The target is SsrA-binding protein from *Acholeplasma laidlawii*: MKIITQNKKAHFEYFIEQKFVAGIKLQGSEVKSIRAGKCSINEAYITFRNGEVFILNMHIAKFDASSIFNHEETRTRKLLLNRSEIDKLMGAQTRDGMTIIPLTVELHEGLIKVVIALAKGKKLFDKRETIKERDIKREQQQSLKGKMR

The starting design is a 75-residue minibinder: MSPEEVAAYFRGMLLVLARIRSPRLRRRGRRIIARARREAERARDDPERLFLTLWFALDALSDERMEDLEERRRQ

The two are predicted to dock like this:
């Protein structure tokens, strides 16, 4: 297993509640670009349509700029999950107010996979909660003491 | 990476740690953070390595929290 790229802001903006490994339906030129590391999921998001799962705004660079058989860089792409996984994701989003985010693009024995997650938002920069701030300070002190005497 | 971004990642790690209830998994989480501090210091002059160090430390800590949640559901 090899990680091709990460969603840079994922752990910054969210608590991750559960992960799912999805296949992704790709064109041949897209596979080549992803294997070369020329893709980004930093602006990507997940949507449902007619019971199927899609990733939008996933950027995959053109493989050969002179080729007329190249792909559109940010076209909508279908994610491949089993029915029970799709139902769980849809239910969590609808009933529990969770969001679904992409985490990584990975290579599993030559196959490209997208790891997605059920997540809950957190704010690290905009707004601070008094209780959480106190808890952070306490845990911060414990981590420093664990380093040395 | 800016020093402010680095600090925000460690604050994020502490937020995740605070949500772990199992004492065993919290101790493992503290070790993850301690290792991340050492590795970040070694990577201080390499912004890409520094980012990957912090991102994967948070990812590992999140996995510990997910284990904690799963253990609580089984009870």
């Amino acid at each position: 297993m090899k990680i091709i790229t990460q969603n840079k802001k994922a752990h910054f903006e969210y608590f991750i509640e559960q992960k799912f490994v999805a296949g992704i339906k790709l064109q041949g030129s897209e596979v080549k670009s992803i294997r070369a590391g020329k893709c980004s999921i930093n602006e990507a998001y997940i949507t449902f349509r007619n019971g199927e799962v899609f990733i939008l705004n996933m950027h995959i660079a053109k493989f050969d700029a002179s080729s007329i058989f190249n792909h559109e860089e940010t076209r909508t792409r279908k994610l491949l999950l089993n029915r029970s996984e799709i139902d769980k994701l849809m239910g969590a989003q609808t009933r529990d107010g969770m969001t679904i985010i992409p985490l990584t693009v990975e290579l599993h024995e030559g196959l490209i996979k997208v790891v997605i997650a059920l997540a809950k938002g957190k704010k690290l920069f905009d707004k601070r909660e008094t209780i959480k701030e106190r808890d952070i300070k306490r845990e911060q002190q414990q981590s420093l003491k664990g380093k040395m005497r | 990476m800016s020093p402010e971004e680095v600090a925000a990642y460690f604050r994020g790690m502490l937020l995740v740690l605070a949500r772990i209830r199992s004492p065993r998994l919290r101790r493992r989480g503290r070790r993850i953070i301690a290792r991340a501090r050492r590795e970040a210091e070694r990577a201080r002059d390499d912004p890409e390595r520094l980012f990957l160090t912090l991102w994967f430390a948070l990812d590992a800590l999140s996995d510990e929290r997910m284990e904690d949640l799963e253990e609580r559901r089984r009870q």

The site on the target combines helical residues His11 and Phe12, loop residues such as Asn7 and Lys8, and strand residues including Gln6, Thr104 and the stretch from Phe15 to Lys19. The binder meets it mainly with its first and third helices. All the structures and binding outcomes here come from computation, and none has been measured.

The first variant changes methionine 66 to isoleucine in the binder's third helix, where the methionine lies against target residues Ile16 through Lys19. The swap is expected to enhance affinity, and this becomes the working design. Isoleucine still covers target Glu17, Gln18 and Lys19, perhaps providing similar packing with a less flexible side chain.

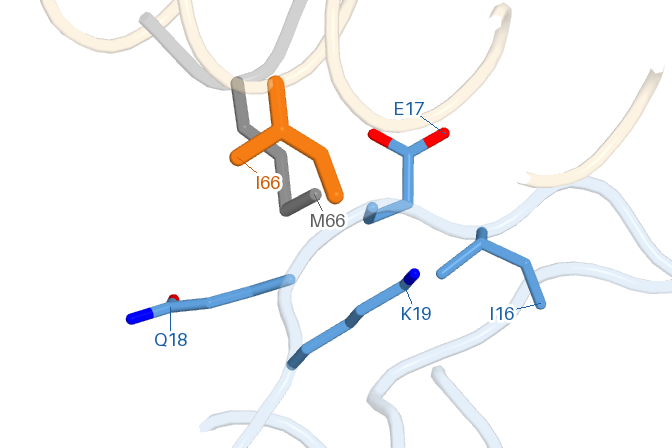
Methionine 66 (gray) to isoleucine (orange), with target Ile16 through Lys19 in blue. Only one of the repeated predictions is pictured each time, with dashes for its possible hydrogen bonds; the text counts only contacts that most of the models share.

In the second helix, arginine 26 to lysine replaces a residue with no stable target contact in the working design. Predicted affinity holds steady, so arginine stays. Lysine finds no lasting partner either.

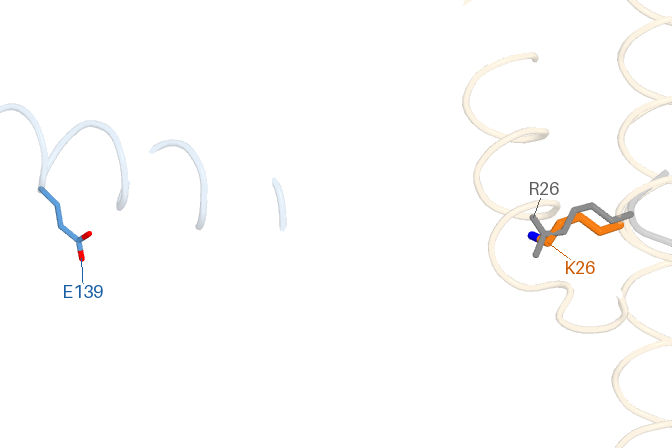
Arginine 26 to lysine, with target Glu139.

Leucine 52 to serine alters a third-helix residue that only grazes target Gln6. Little change in affinity is expected, and leucine is retained. The binder shifts and serine makes no consistent contact, suggesting that the original touch matters little.

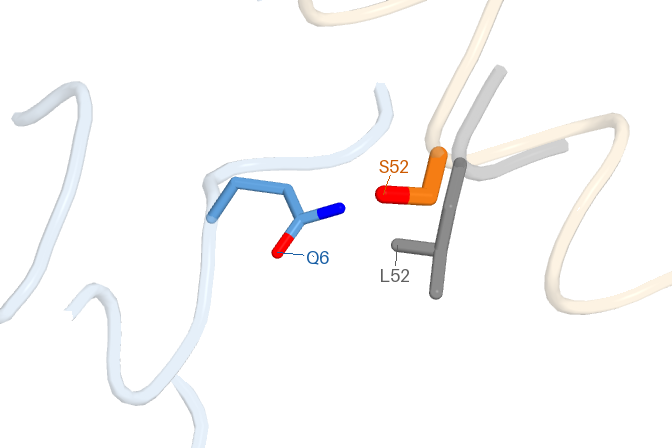
Leucine 52 to serine, with target Gln6.

Isoleucine 66 to threonine revisits the side chain resting on target Glu17, Gln18 and Lys19. This is expected to reduce affinity sharply and is dropped. The binder repositions, and threonine hydrogen-bonds to the backbone of target Glu17, apparently a poor substitute for the lost packing.

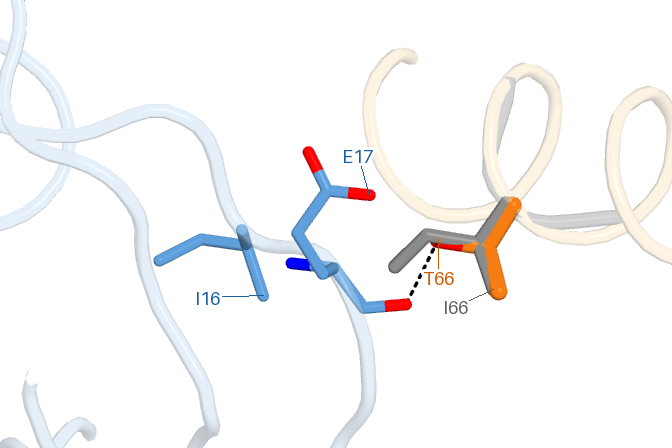
Isoleucine 66 to threonine near target Ile16 and Glu17, with the earlier binder overlaid on the new pose.

Nearby, aspartate 63 to phenylalanine exchanges a salt-bridge partner of target Lys19 for an aromatic ring. A large reduction in affinity is predicted, so aspartate remains. Phenylalanine settles on nothing, the binder moves, and its Ile66 also loses touch with target Lys19. The charge pair probably helps hold this part of the helix in place.

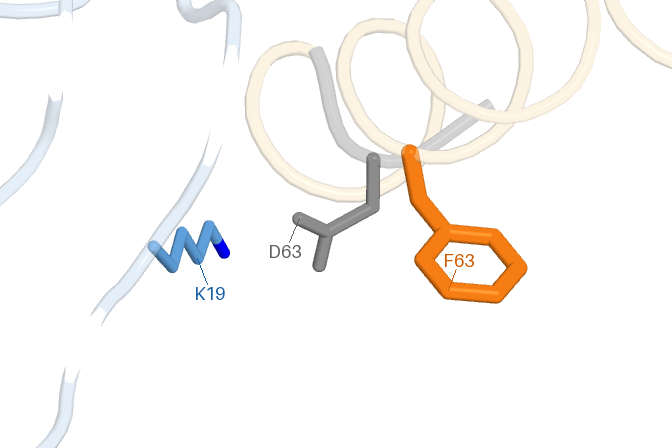
Aspartate 63 to phenylalanine, with target Lys19.

Isoleucine 66 to glutamate puts a charge where the binder meets target Glu17, Gln18 and Lys19. The swap is expected to reduce affinity and is set aside. Glutamate touches target Gln18 and hydrogen-bonds to the Lys19 backbone. Both polar replacements gain a hydrogen bond while giving up packing, so this position seems to prefer a nonpolar side chain.

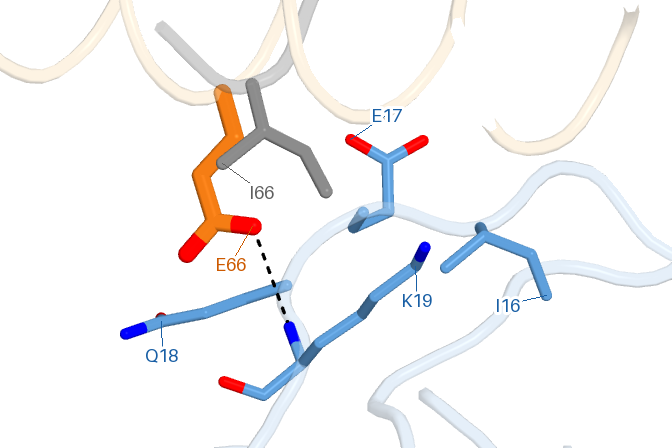
Isoleucine 66 to glutamate, with target Ile16 through Lys19.

Leucine 58 to phenylalanine enlarges a third-helix residue that leans on target His11. Modelled affinity is about the same, and the working design keeps leucine. The ring meets the same histidine, with no new partner for its extra bulk.

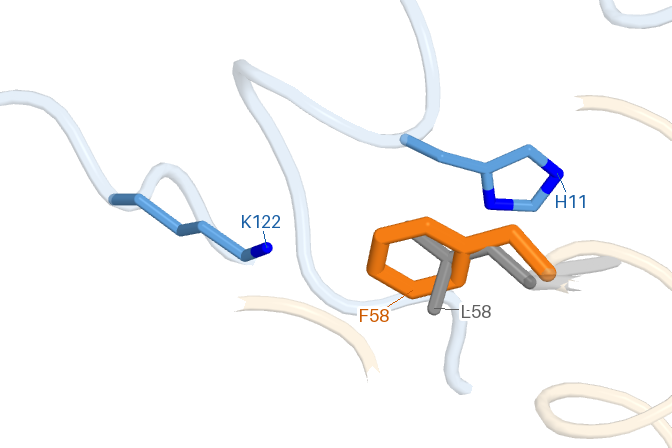
Leucine 58 to phenylalanine, with target His11 and Lys122.

Earlier in that helix, phenylalanine 51 to histidine changes the ring lying against target Gln6 and Lys8. Affinity is expected to stay level, so the swap is not adopted. Histidine keeps only the Lys8 contact. Gains elsewhere, including a salt bridge from binder Arg11 to target Glu133, may compensate.

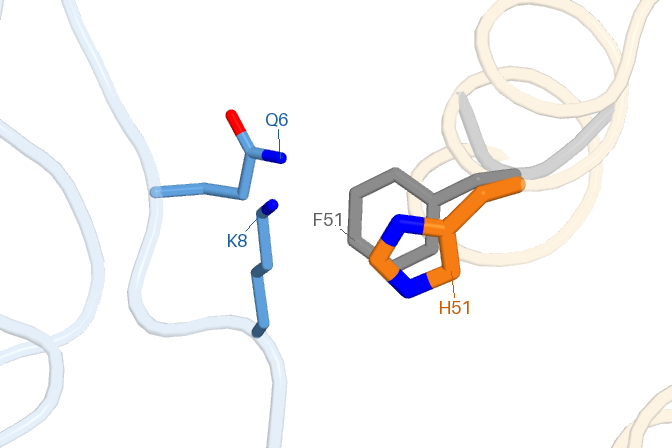
Phenylalanine 51 to histidine near target Gln6 and Lys8, with the earlier binder overlaid on the new pose.

Toward the helix's far end, leucine 69 to arginine replaces a residue that just brushes target Glu17. With predicted affinity essentially unchanged, leucine stays. Arginine does form a salt bridge with that glutamate, but the cost of restraining a long, well-hydrated side chain may cancel the benefit.

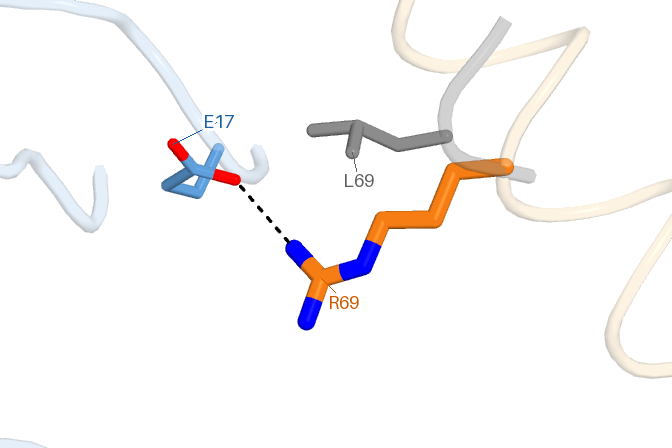
Leucine 69 to arginine, with target Glu17.

The next variant takes tryptophan 55 to asparagine. This third-helix tryptophan nestles among target Gln6, Lys8, His11 and Thr104 and hydrogen-bonds to the Asn7 backbone. The swap is expected to reduce affinity greatly and is discarded. The variant cannot be placed reliably on the target, so its contacts are unknown. Tryptophan likely serves as an anchor, filling a space that asparagine is too small to span.

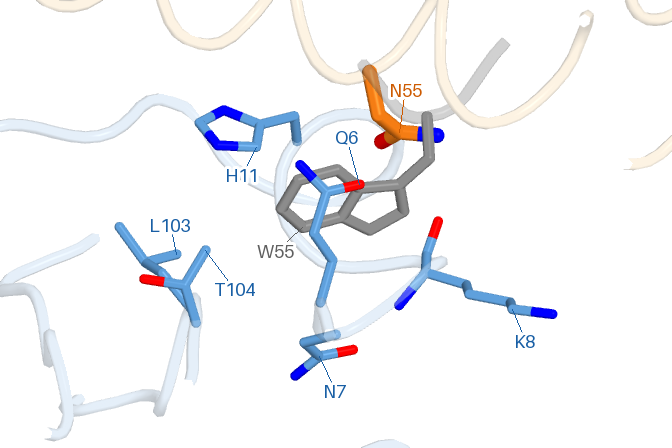
Tryptophan 55 to asparagine, with target Gln6, Asn7, Lys8, His11, Leu103 and Thr104.

Phenylalanine 51 to tyrosine adds a hydroxyl to the ring beside target Gln6 and Lys8. Enhanced affinity is expected, and tyrosine joins the working design. It preserves both contacts and hydrogen-bonds to Gln6, plausibly helping because the polar interaction costs no packing. The binder also shifts, and its Arg65 gains a hydrogen bond to the backbone of target Ile16, which may contribute.

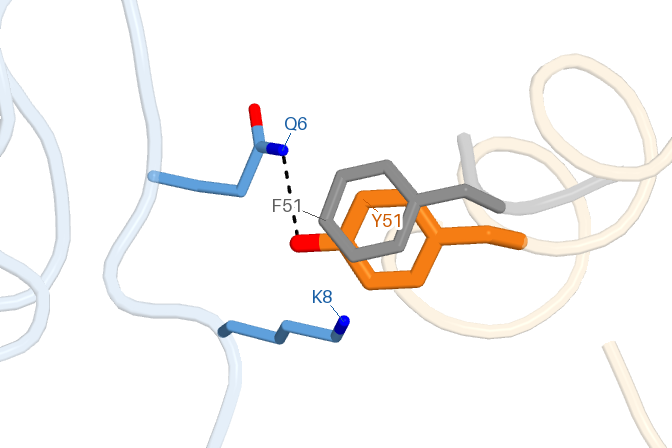
Phenylalanine 51 to tyrosine, with target Gln6 and Lys8.

On the first helix, arginine 19 to tyrosine changes a residue resting against target Phe15. The prediction is for similar affinity, and arginine is kept. Tyrosine rests on the same ring, so either side chain seems to supply adequate surface.

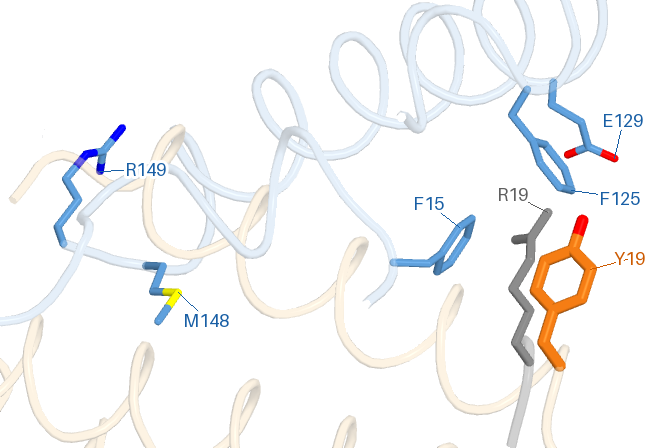
Arginine 19 to tyrosine, with target residues including Phe15, Phe125 and Glu129.

Glutamate 5 to aspartate shortens a first-helix residue in glancing contact with target Phe12. No real change in affinity is expected, leaving glutamate in place. Aspartate has no persistent partner, as befits a position at the edge of the interface.

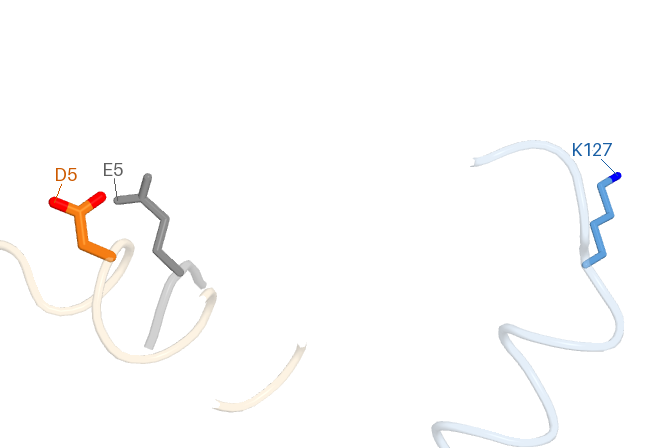
Glutamate 5 to aspartate, with target Lys127.

Leucine 15 to glutamate introduces a charge where the first helix touches target Phe15. This swap is expected to enhance affinity and is carried forward. Glutamate maintains that contact and adds a salt bridge to Lys122, on a target loop. Its methylene groups probably stand in for leucine while its charged tip reaches the lysine.

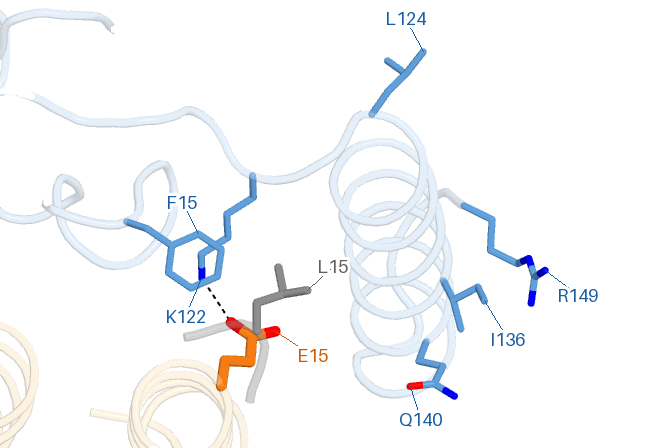
Leucine 15 to glutamate, with target residues including Phe15, Lys122 and Leu124.

Leucine 58 to valine trims the binder side chain beside target His11. Computed affinity hardly moves, and leucine again remains. Valine still reaches the histidine, as phenylalanine does, suggesting room for nonpolar residues of several sizes.

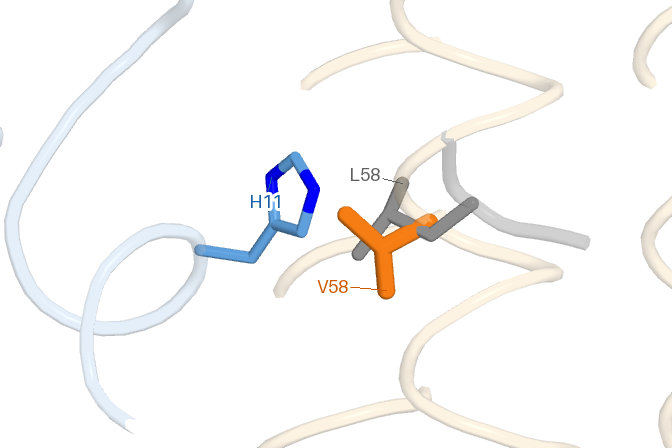
Leucine 58 to valine, with target His11.

Arginine 65 to tyrosine replaces a third-helix residue that hydrogen-bonds to the target's Ile16 backbone and forms a salt bridge with its Glu17. Expected affinity is much the same, so arginine stays. Tyrosine lies against Glu17 and hydrogen-bonds to it, while binder Arg19 picks up the salt bridge, which may make the trade an even one.

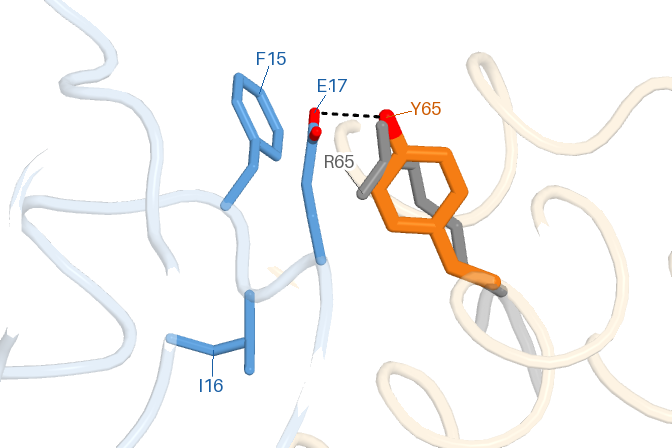
Arginine 65 to tyrosine, with target Phe15, Ile16 and Glu17.

The best design overall combines methionine 66 to isoleucine, phenylalanine 51 to tyrosine and leucine 15 to glutamate. Together, these swaps are expected to enhance affinity greatly over the start, and the interface is predicted with confidence.

Its sequence is: MSPEEVAAYFRGMLEVLARIRSPRLRRRGRRIIARARREAERARDDPERLYLTLWFALDALSDERIEDLEERRRQ

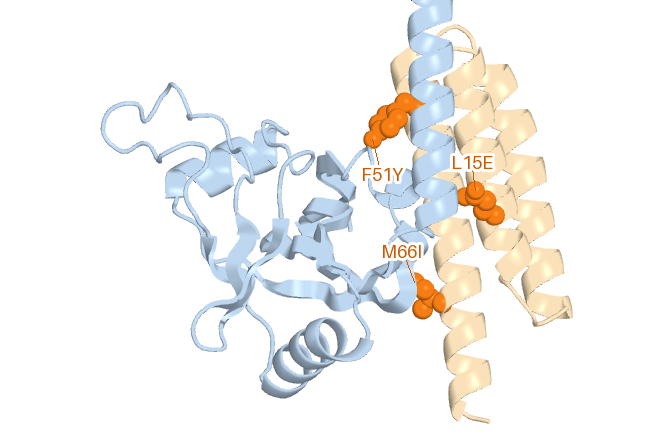
The final complex, with the target in pale blue, the binder in pale orange and the side chains that differ from the start as orange spheres.

For this target, the predictions favor a binder whose third helix carries a large aromatic anchor, Trp55, beside target His11 and Thr104, and an acid, Asp63, facing target Lys19. Binder position 66 does best with nonpolar isoleucine along the target strand, and position 51 with tyrosine, which both packs and hydrogen-bonds. On the first helix, Glu15 links target Phe15 and Lys122. Binder Asp59 and Ser62 also hydrogen-bond to target His11, and binder Ala8 and Tyr9 cover target Phe12, though no variant tests them.

Binder positions 5, 19, 26, 52, 58, 65 and 69 tolerate the swaps tried without benefiting. The predictions argue against a small polar residue at 55, a nonpolar ring in place of the acid at 63, and polar side chains at 66. New hydrogen bonds and salt bridges look most useful where the side chain also preserves the packing already there.